# Mutating a minibinder against an ADP-ribosylating transferase

The site on this ADP-ribosylating transferase posed a problem of mixed chemistry. Its helices and loops presented leucine, methionine and aromatic side chains among acidic and basic ones, so a binder had to cover nonpolar surface without leaving charges buried and unpaired.

Target sequence: MVKDWIPISHDNYKQVQGPFYHGTKANLAIGDLLTTGFISHFEDGRILKHIYFSALMEPAVWGAELAMSLSGLEGRGYIYIVEPTGPFEDDPNLTNKRFPGNPTQSYRTCEPLRIVGVVEDWEGHPVELIRGMLDSLEDLKRRGLHVIED

Starting minibinder, 91 residues: SRDRRRFERLQRDYRRLRRRLEAVQARLPGNASVAMLMYYLRLVQLSALAKYDELVREYPDGDLEAYERFLAAAEALIDAFEREVEKKERQ

Predicted complex (target, then binder):
């Protein structure tokens, strides 16, 4: 049981210690800003998507591999060490609704992530696992059955 | 039908794997790899259920082989987790 787990929000995010990781298909350089969309305040605007990161490697590995597979690219992708540039909160898709606490230490932010390092020594998952997950995500999205809380 | 029997077998396999993974999670609490696999295993099973609706209007054009291959890959990971638990408990 995760005792005394305190959800991370924009009010207390500063207590969370890095290093933080982000997995992606993009080949980035140290110092780059990885941007998410933006929240429009115009009446016809849209709420923009978050960018996701974690304090553990495993979510970043999945992120890199799924991004590559979804894009039809060969290779495992890239994992960067990142610094959030603004407030962040728990990833609601991996906390409270799926698992007690935040066992993957997964977070999201509406502000850019700064690339501060590269992780090169990591292993990916079996290809059947990645392809099966991709196929299932696409199917659930097509059916409207899997809603990512963004 | 043959697809129905195969799907029912795969659902039994899913339930066995889920129970094994839950037992691993109890022995390796807070393990991120176990948590991520548990999450994705549930999503794949939900997709498989949606594809194989038993109502006569439509059987999904799902690939039972793809579902079977995913479960086999997940089982290999669960096997590895179980070996890790055994090593830990043998000291």
């Amino acid at each position: 049981m995760v005792k005394d787990w305190i959800p991370i929000s924009h009010d207390n995010y500063k207590q969370v210690q890095g290093p933080f990781y982000h997995g992606t298909k993009a080949n980035l350089a140290i110092g780059d800003l990885l941007t998410t969309g933006f929240i429009s305040h115009f009446e016809d605007g849209r709420i923009l998507k978050h960018i996701y990161f974690s304090a553990l490697m495993e979510p970043a590995v999945w992120g890199a591999e799924l991004a590559m597979s979804l894009s039809g690219l060969e290779g495992r992708g890239y994992i960067y060490i990142v610094e959030p540039t603004g407030p962040f909160e728990d990833d609601p898709n991996l906390t409270n609704k799926r698992f007690p606490g935040n066992p993957t230490q997964s977070y999201r932010t509406c502000e850019p992530l700064r690339i501060v390092g590269v992780v090169e020594d990591w292993e990916g998952h079996p290809v059947e696992l990645i392809r099966g997950m991709l196929d299932s995500l696409e199917d659930l999205k097509r059916r409207g059955l899997h809603v990512i809380e963004d | 039908s043959r697809d129905r029997r195969r799907f029912e077998r795969l659902q039994r396999d899913y339930r066995r794997l889920r129970r094994r993974l839950e037992a691993v999670q109890a022995r390796l609490p807070g393990n991120a790899s176990v948590a991520m696999l548990m999450y994705y295993l549930r999503l794949v099973q939900l997709s498989a259920l949606a594809k194989y609706d038993e109502l006569v209007r439509e059987y999904p054009d799902g690939d039972l082989e793809a579902y079977e291959r995913f479960l086999a890959a997940a089982e290999a990971l669960i096997d590895a987790f179980e070996r890790e638990v055994e090593k830990k408990e043998r000291q």

Every structure and effect on binding described here came from computation, not from experiment. At the start, the binder's helix 2 made most of the contacts, reaching from the target loop around F99 to the target helix bearing R143. Each variant was built on the incumbent, the best design so far, and compared with it. All mutations were in the binder.

## A32K/L43S

Binder loop residue A32 rested on target T104, and L43 in helix 2 lay against target M133 and H146. Computed binding went down sharply, and the starting design stayed. The variant could not be placed reliably on the target. Crowding by lysine or loss of the leucine's nonpolar surface could have been responsible.

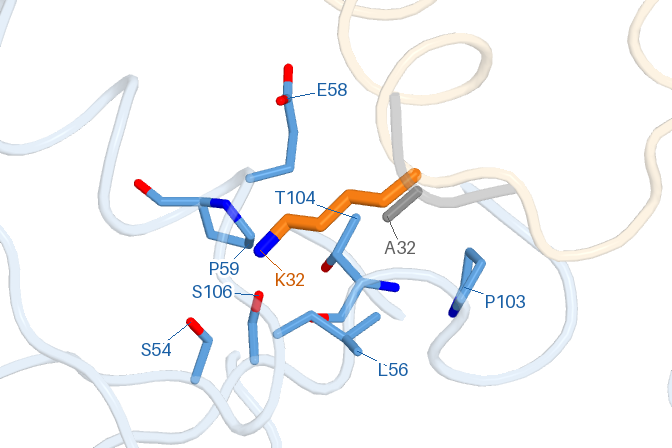
A32K laid onto the earlier pose near target E58, P103 and T104, with the old side chain gray, the new one orange and target residues blue. These views use one predicted model apiece and draw its polar contacts as dashes; the text goes by what most predictions agree on, which may be fewer bonds.

## R42D

R42, in the binder's helix 2, hydrogen-bonded to the backbone of target R98. Predicted affinity increased greatly, and this variant became the incumbent. D42 formed a salt bridge with R98, while binder Y39 lost contact with target R98 and F99. Replacing a positive charge with a negative one beside the target arginine probably explained the gain.

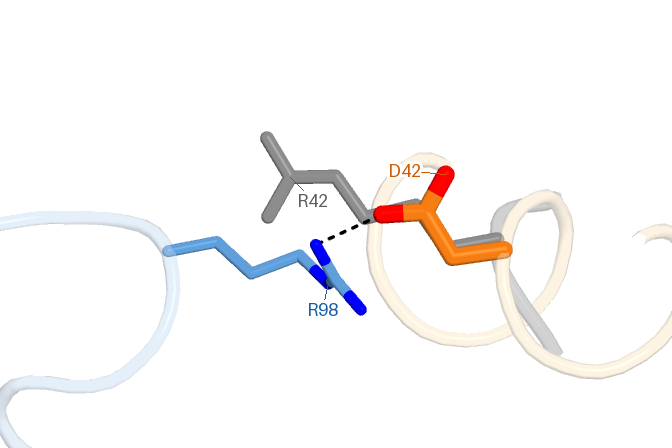
R42D beside target R98.

## Y40I/D42Y

In helix 2, Y40 covered target W62, L66 and M133, while D42 paired with target R98. The combination was predicted to be very harmful and was dropped. No dependable binding geometry emerged. Tyrosine could not have kept the salt bridge, though the shorter, branched isoleucine may also have mattered.

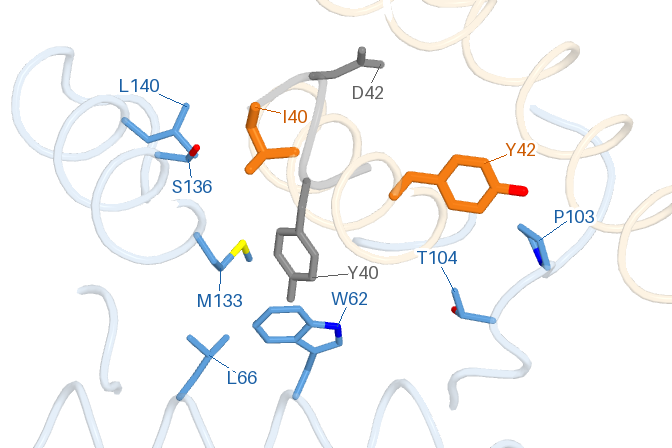
Y40I/D42Y with target W62, L66, P103, T104 and M133.

## Q25N

Q25, in helix 1, touched target F99. Shortening it was predicted to be harmless but no help, so the incumbent stood. N25 had no persistent partner, and binder M38 also lost contact with F99, suggesting that these particular contacts contributed little.

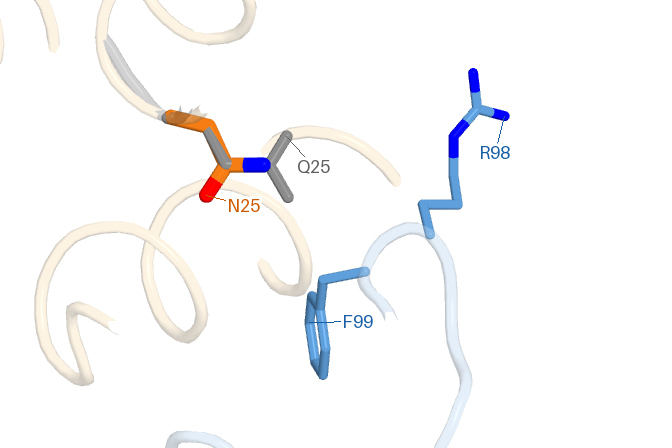
Q25N near target R98 and F99.

## P29E/K51R

Loop residue P29 had no lasting target contact, and K51 in helix 2 leaned on target D139. Computed binding went up, and both mutations were carried forward. In a shifted pose, E29 grazed target R98, and R51 formed a salt bridge with D139 despite the nearby target R142 and R143. Helix 3 gained contacts with target G132 and L129. Better charge pairing or the new seating may have helped.

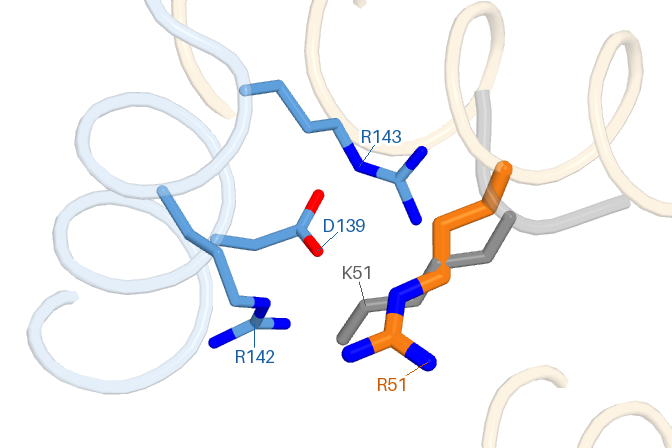
K51R among target D139, R142 and R143.

## Y40M/V44A

Y40 still lay against target W62, L66 and M133, and V44, a helical turn away, also touched M133. Predicted affinity increased, making this variant the incumbent. M40 kept the tyrosine's partners, while A44 only brushed target M133 and S136. A flexible methionine with a smaller neighbor plausibly fitted this hydrophobic patch better, although neither mutation was tested alone.

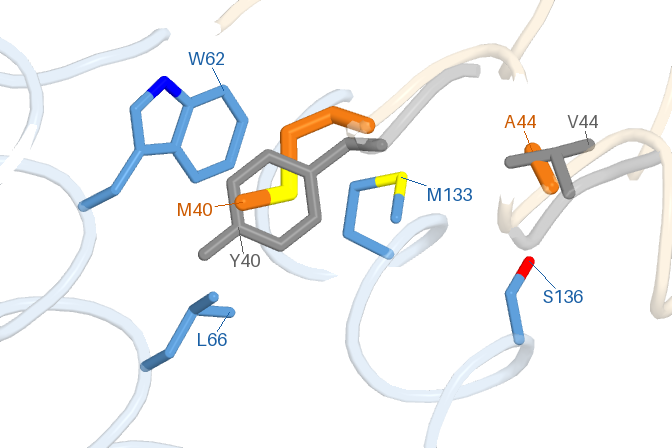
Y40M/V44A with target W62, L66, M133 and S136.

## E54R/E84D

In the incumbent, E54 of helix 2 formed a salt bridge with target R143, and E84 of helix 3 touched target L129. The pair was expected to hurt badly and was not kept. Neither new residue held a target contact, the binder moved, and a salt bridge that binder E29 had by then formed with target R98 disappeared. Charge reversal beside R143 was a likely cause, possibly compounded by aspartate's shorter reach.

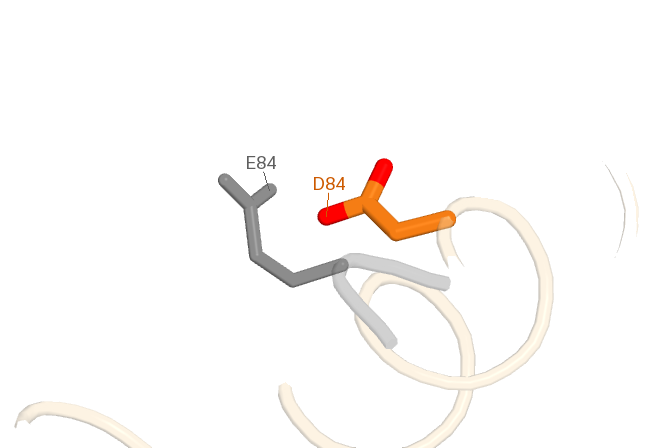
E84D, with the old binder laid onto the new pose and no target residue close enough to draw.

## R51K

Binder R51 paired with target D139, close to target R142 and R143. Restoring lysine left computed binding essentially unchanged, and R51 was retained. K51 touched D139 without the salt bridge, but also without the close approach to the arginines, so these effects may have cancelled. This hinted that the earlier P29E/K51R gain owed more to P29E.

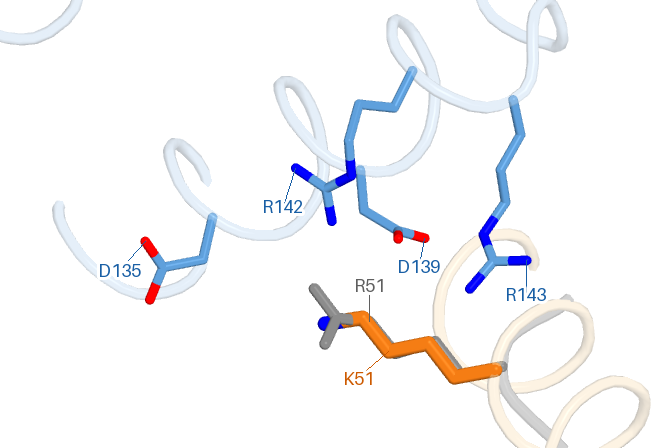
R51K near target D135, D139, R142 and R143.

## E29Y/A80K

E29 made its salt bridge to target R98, and A80 in helix 3 sat against target E128 and L129. Predicted affinity decreased steeply, leaving the incumbent in place. The variant's position on the target was uncertain. Tyrosine removed a complementary charge, and lysine may have been too large for the alanine's space.

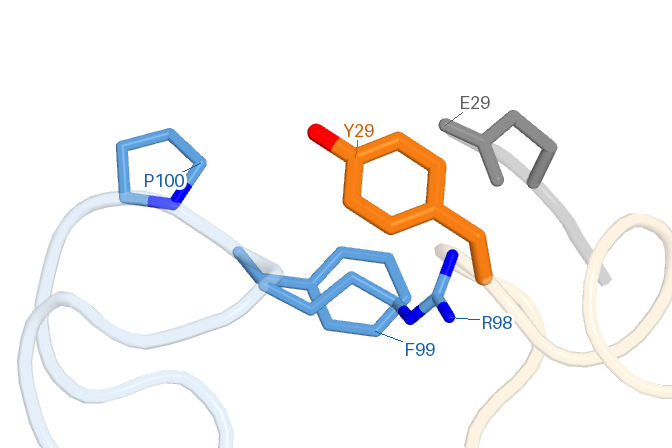
E29Y laid onto the earlier pose, near target R98, F99 and P100.

## M36R/L43Y

M36 in helix 2 nestled among target E58, P59, W62, L94 and T104, while L43 now touched target L140 and H146. These mutations were predicted to be severely harmful and were discarded. With no trustworthy complex to inspect, the plausible causes were a charge in the methionine's largely nonpolar pocket and excess bulk at position 43.

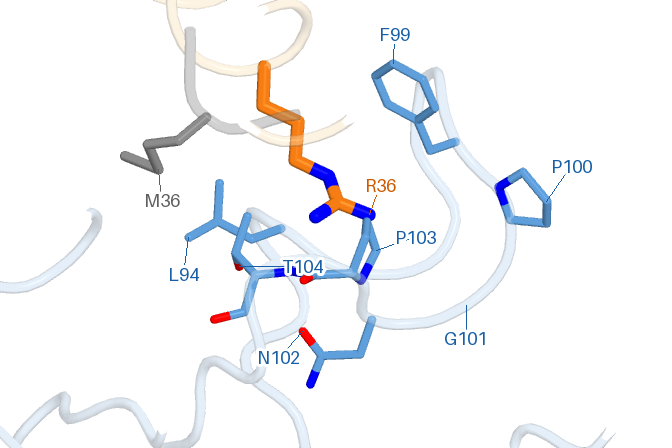
M36R laid onto the earlier pose, with target L94, F99, P103 and T104.

## A35E/R51Q

A35, early in helix 2, lay against target F99 and P103, and R51 paired with target D139. Computed binding went far down, and the incumbent held. Both new residues kept those neighbors, but the D139 salt bridge vanished and binder M40 lost target L66. Since R51K had shed that bridge harmlessly, a carboxylate against nonpolar rings seemed the likelier problem, though losing the positive charge could also have counted.

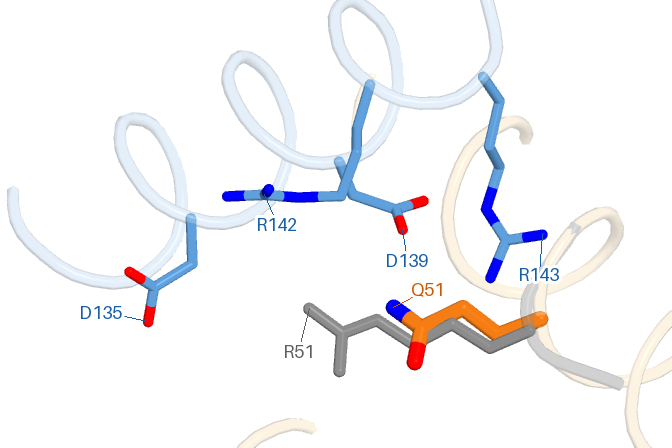
R51Q near target D135, D139, R142 and R143.

## A50Y

A50 in helix 2 sat against target R143. This single mutation was expected to hurt greatly and was rejected. Tyrosine kept R143 and reached target L145, but binder M40 lost target L66 and binder L43 lost target H146. The ring may have wedged helix 2 away from more valuable contacts.

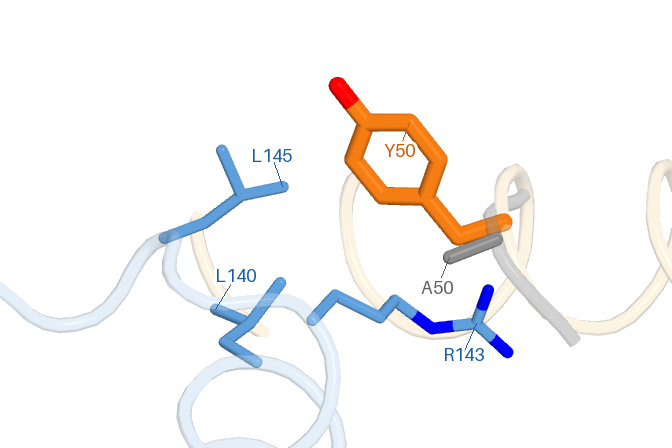
A50Y with target L140, R143 and L145.

## F81G

F81 in helix 3 covered target L129 and M133. Without its side chain, predicted affinity decreased sharply, so phenylalanine stayed. G81 made no stable contact, the pose changed, and binder E29 lost its bridge to target R98. The ring probably anchored helix 3, and glycine may also have weakened the helix itself.

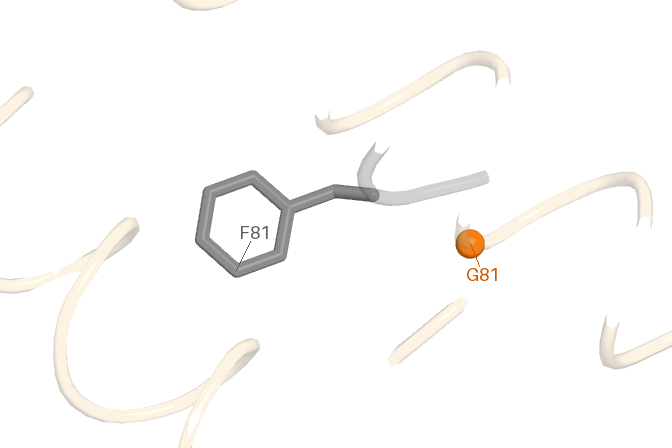
F81G, with the old binder laid onto the new pose and no target residue within drawing range.

## L28D/F81L

L28 in helix 1 lightly touched target F99, while F81 rested on target L129 and M133. Computed binding went down, and neither mutation was kept. Both new side chains lacked steady partners in a shifted pose. Leucine apparently could not replace the ring's reach, although D28 may have shared the blame.

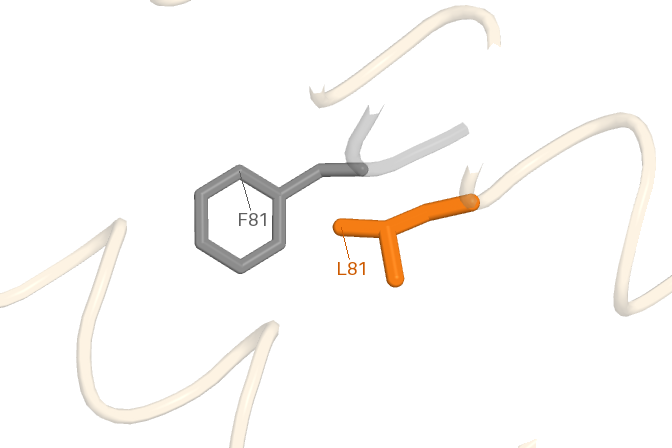
F81L, with the old binder laid onto the new pose and no target residue near enough to show.

## D42E/L77V

D42 paired with target R98, and L77 in helix 3 contacted target L129 and G132. Predicted affinity hardly moved, and the incumbent remained. E42 preserved the salt bridge, while V77 kept only G132. Charge seemed to matter more than length at position 42, and position 77 appeared to tolerate trimming.

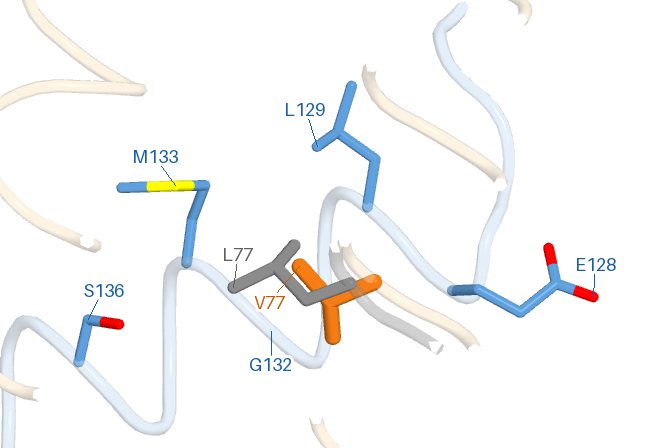
L77V near target E128, L129, G132 and M133.

## Q25E/M40H

Q25 now only skimmed target R98, whereas M40 lay on target W62, L66 and M133. The variant was predicted to be strongly harmful and was set aside. E25 gained a salt bridge to R98, but H40 lost L66. A polar ring in the hydrophobic patch probably cost more than the new charge pair could return.

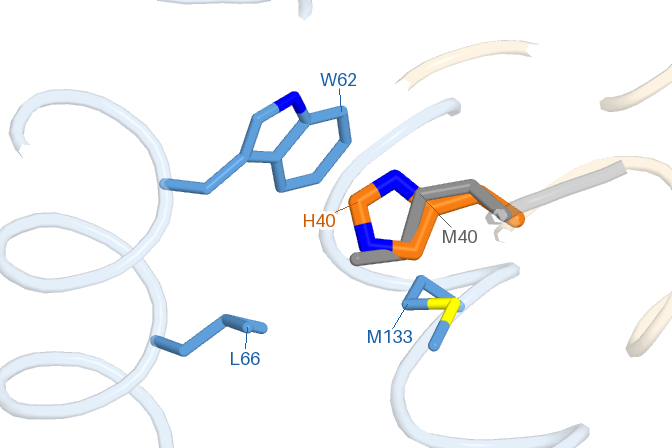
M40H with target W62, L66 and M133.

## E54D

Binder E54 formed a salt bridge with target R143. Computed binding stayed about level, and glutamate was retained. D54 kept the bridge, suggesting that either acid could serve here.

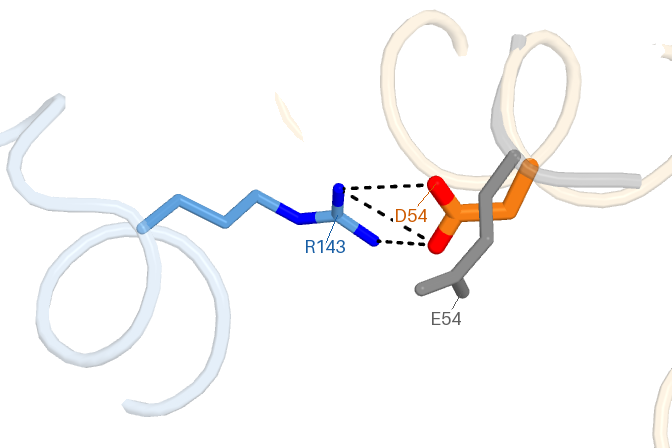
E54D beside target R143.

## L28K/M40F

L28 made glancing contact with target F99, and M40 met target W62, L66 and M133. Predicted affinity decreased, and the variant was not adopted. K28 found no steady partner. F40 kept the methionine's neighbors, but the binder shifted, separating its E29 from target R98 and its Y39 from target K97 and F99. The rigid ring may have forced this movement, or the added positive charge may have disfavored the basic target loop.

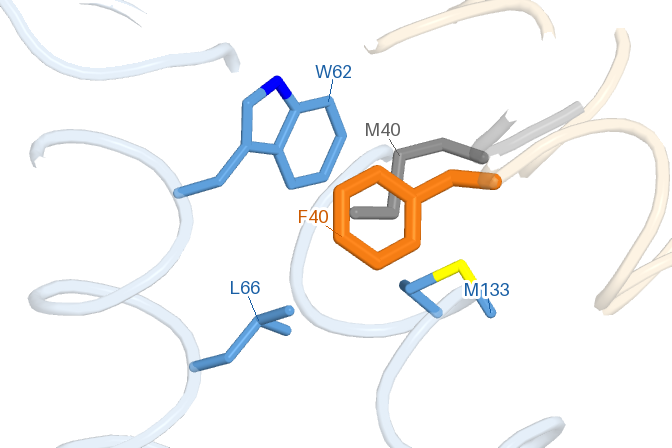
M40F with target W62, L66 and M133.

## The final design: P29E/Y40M/R42D/V44A/K51R

The best design was the incumbent established by Y40M/V44A. Its predicted affinity was far above that of the start, and its interface was modelled with confidence.

Final sequence: SRDRRRFERLQRDYRRLRRRLEAVQARLEGNASVAMLMYMLDLAQLSALARYDELVREYPDGDLEAYERFLAAAEALIDAFEREVEKKERQ

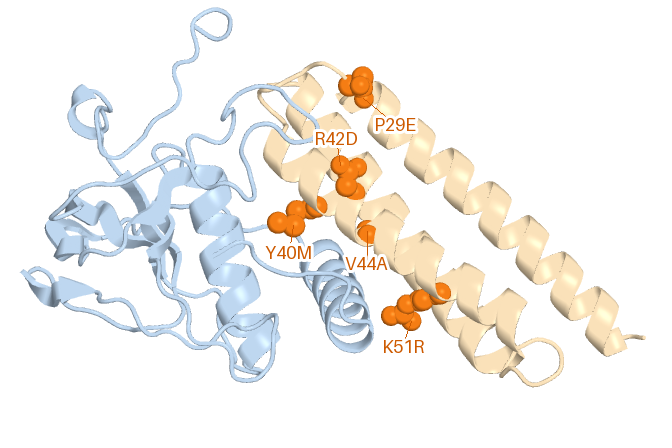
The final complex, with the target pale blue, the binder pale orange and side chains that differ from the start as orange spheres.

## What this target wanted from a binder

The predictions favored a nonpolar center flanked by acids facing the target's arginines. The clearest preference was for an acid at binder position 42, opposite target R98, which binder E29 also engaged. At the other end of helix 2, either acid at position 54 paired with target R143. Position 51 accepted lysine or arginine beside target D139.

In the center, the predictions favored phenylalanine at binder position 81 against target L129 and M133, and a small residue at 50, both supported by single mutations. Paired mutations gave less direct support for methionine at 40, with alanine at 44, over target W62, L66 and M133. The same held for keeping the binder's nonpolar M36 and L43 and its small A35 and A80.

The changes to avoid, by these predictions, were positive charge facing target R98 or R143, polar or charged groups in the nonpolar center, bulk at position 50 and loss of the ring at 81. An added contact or salt bridge did not ensure better computed binding when central packing was lost along with it.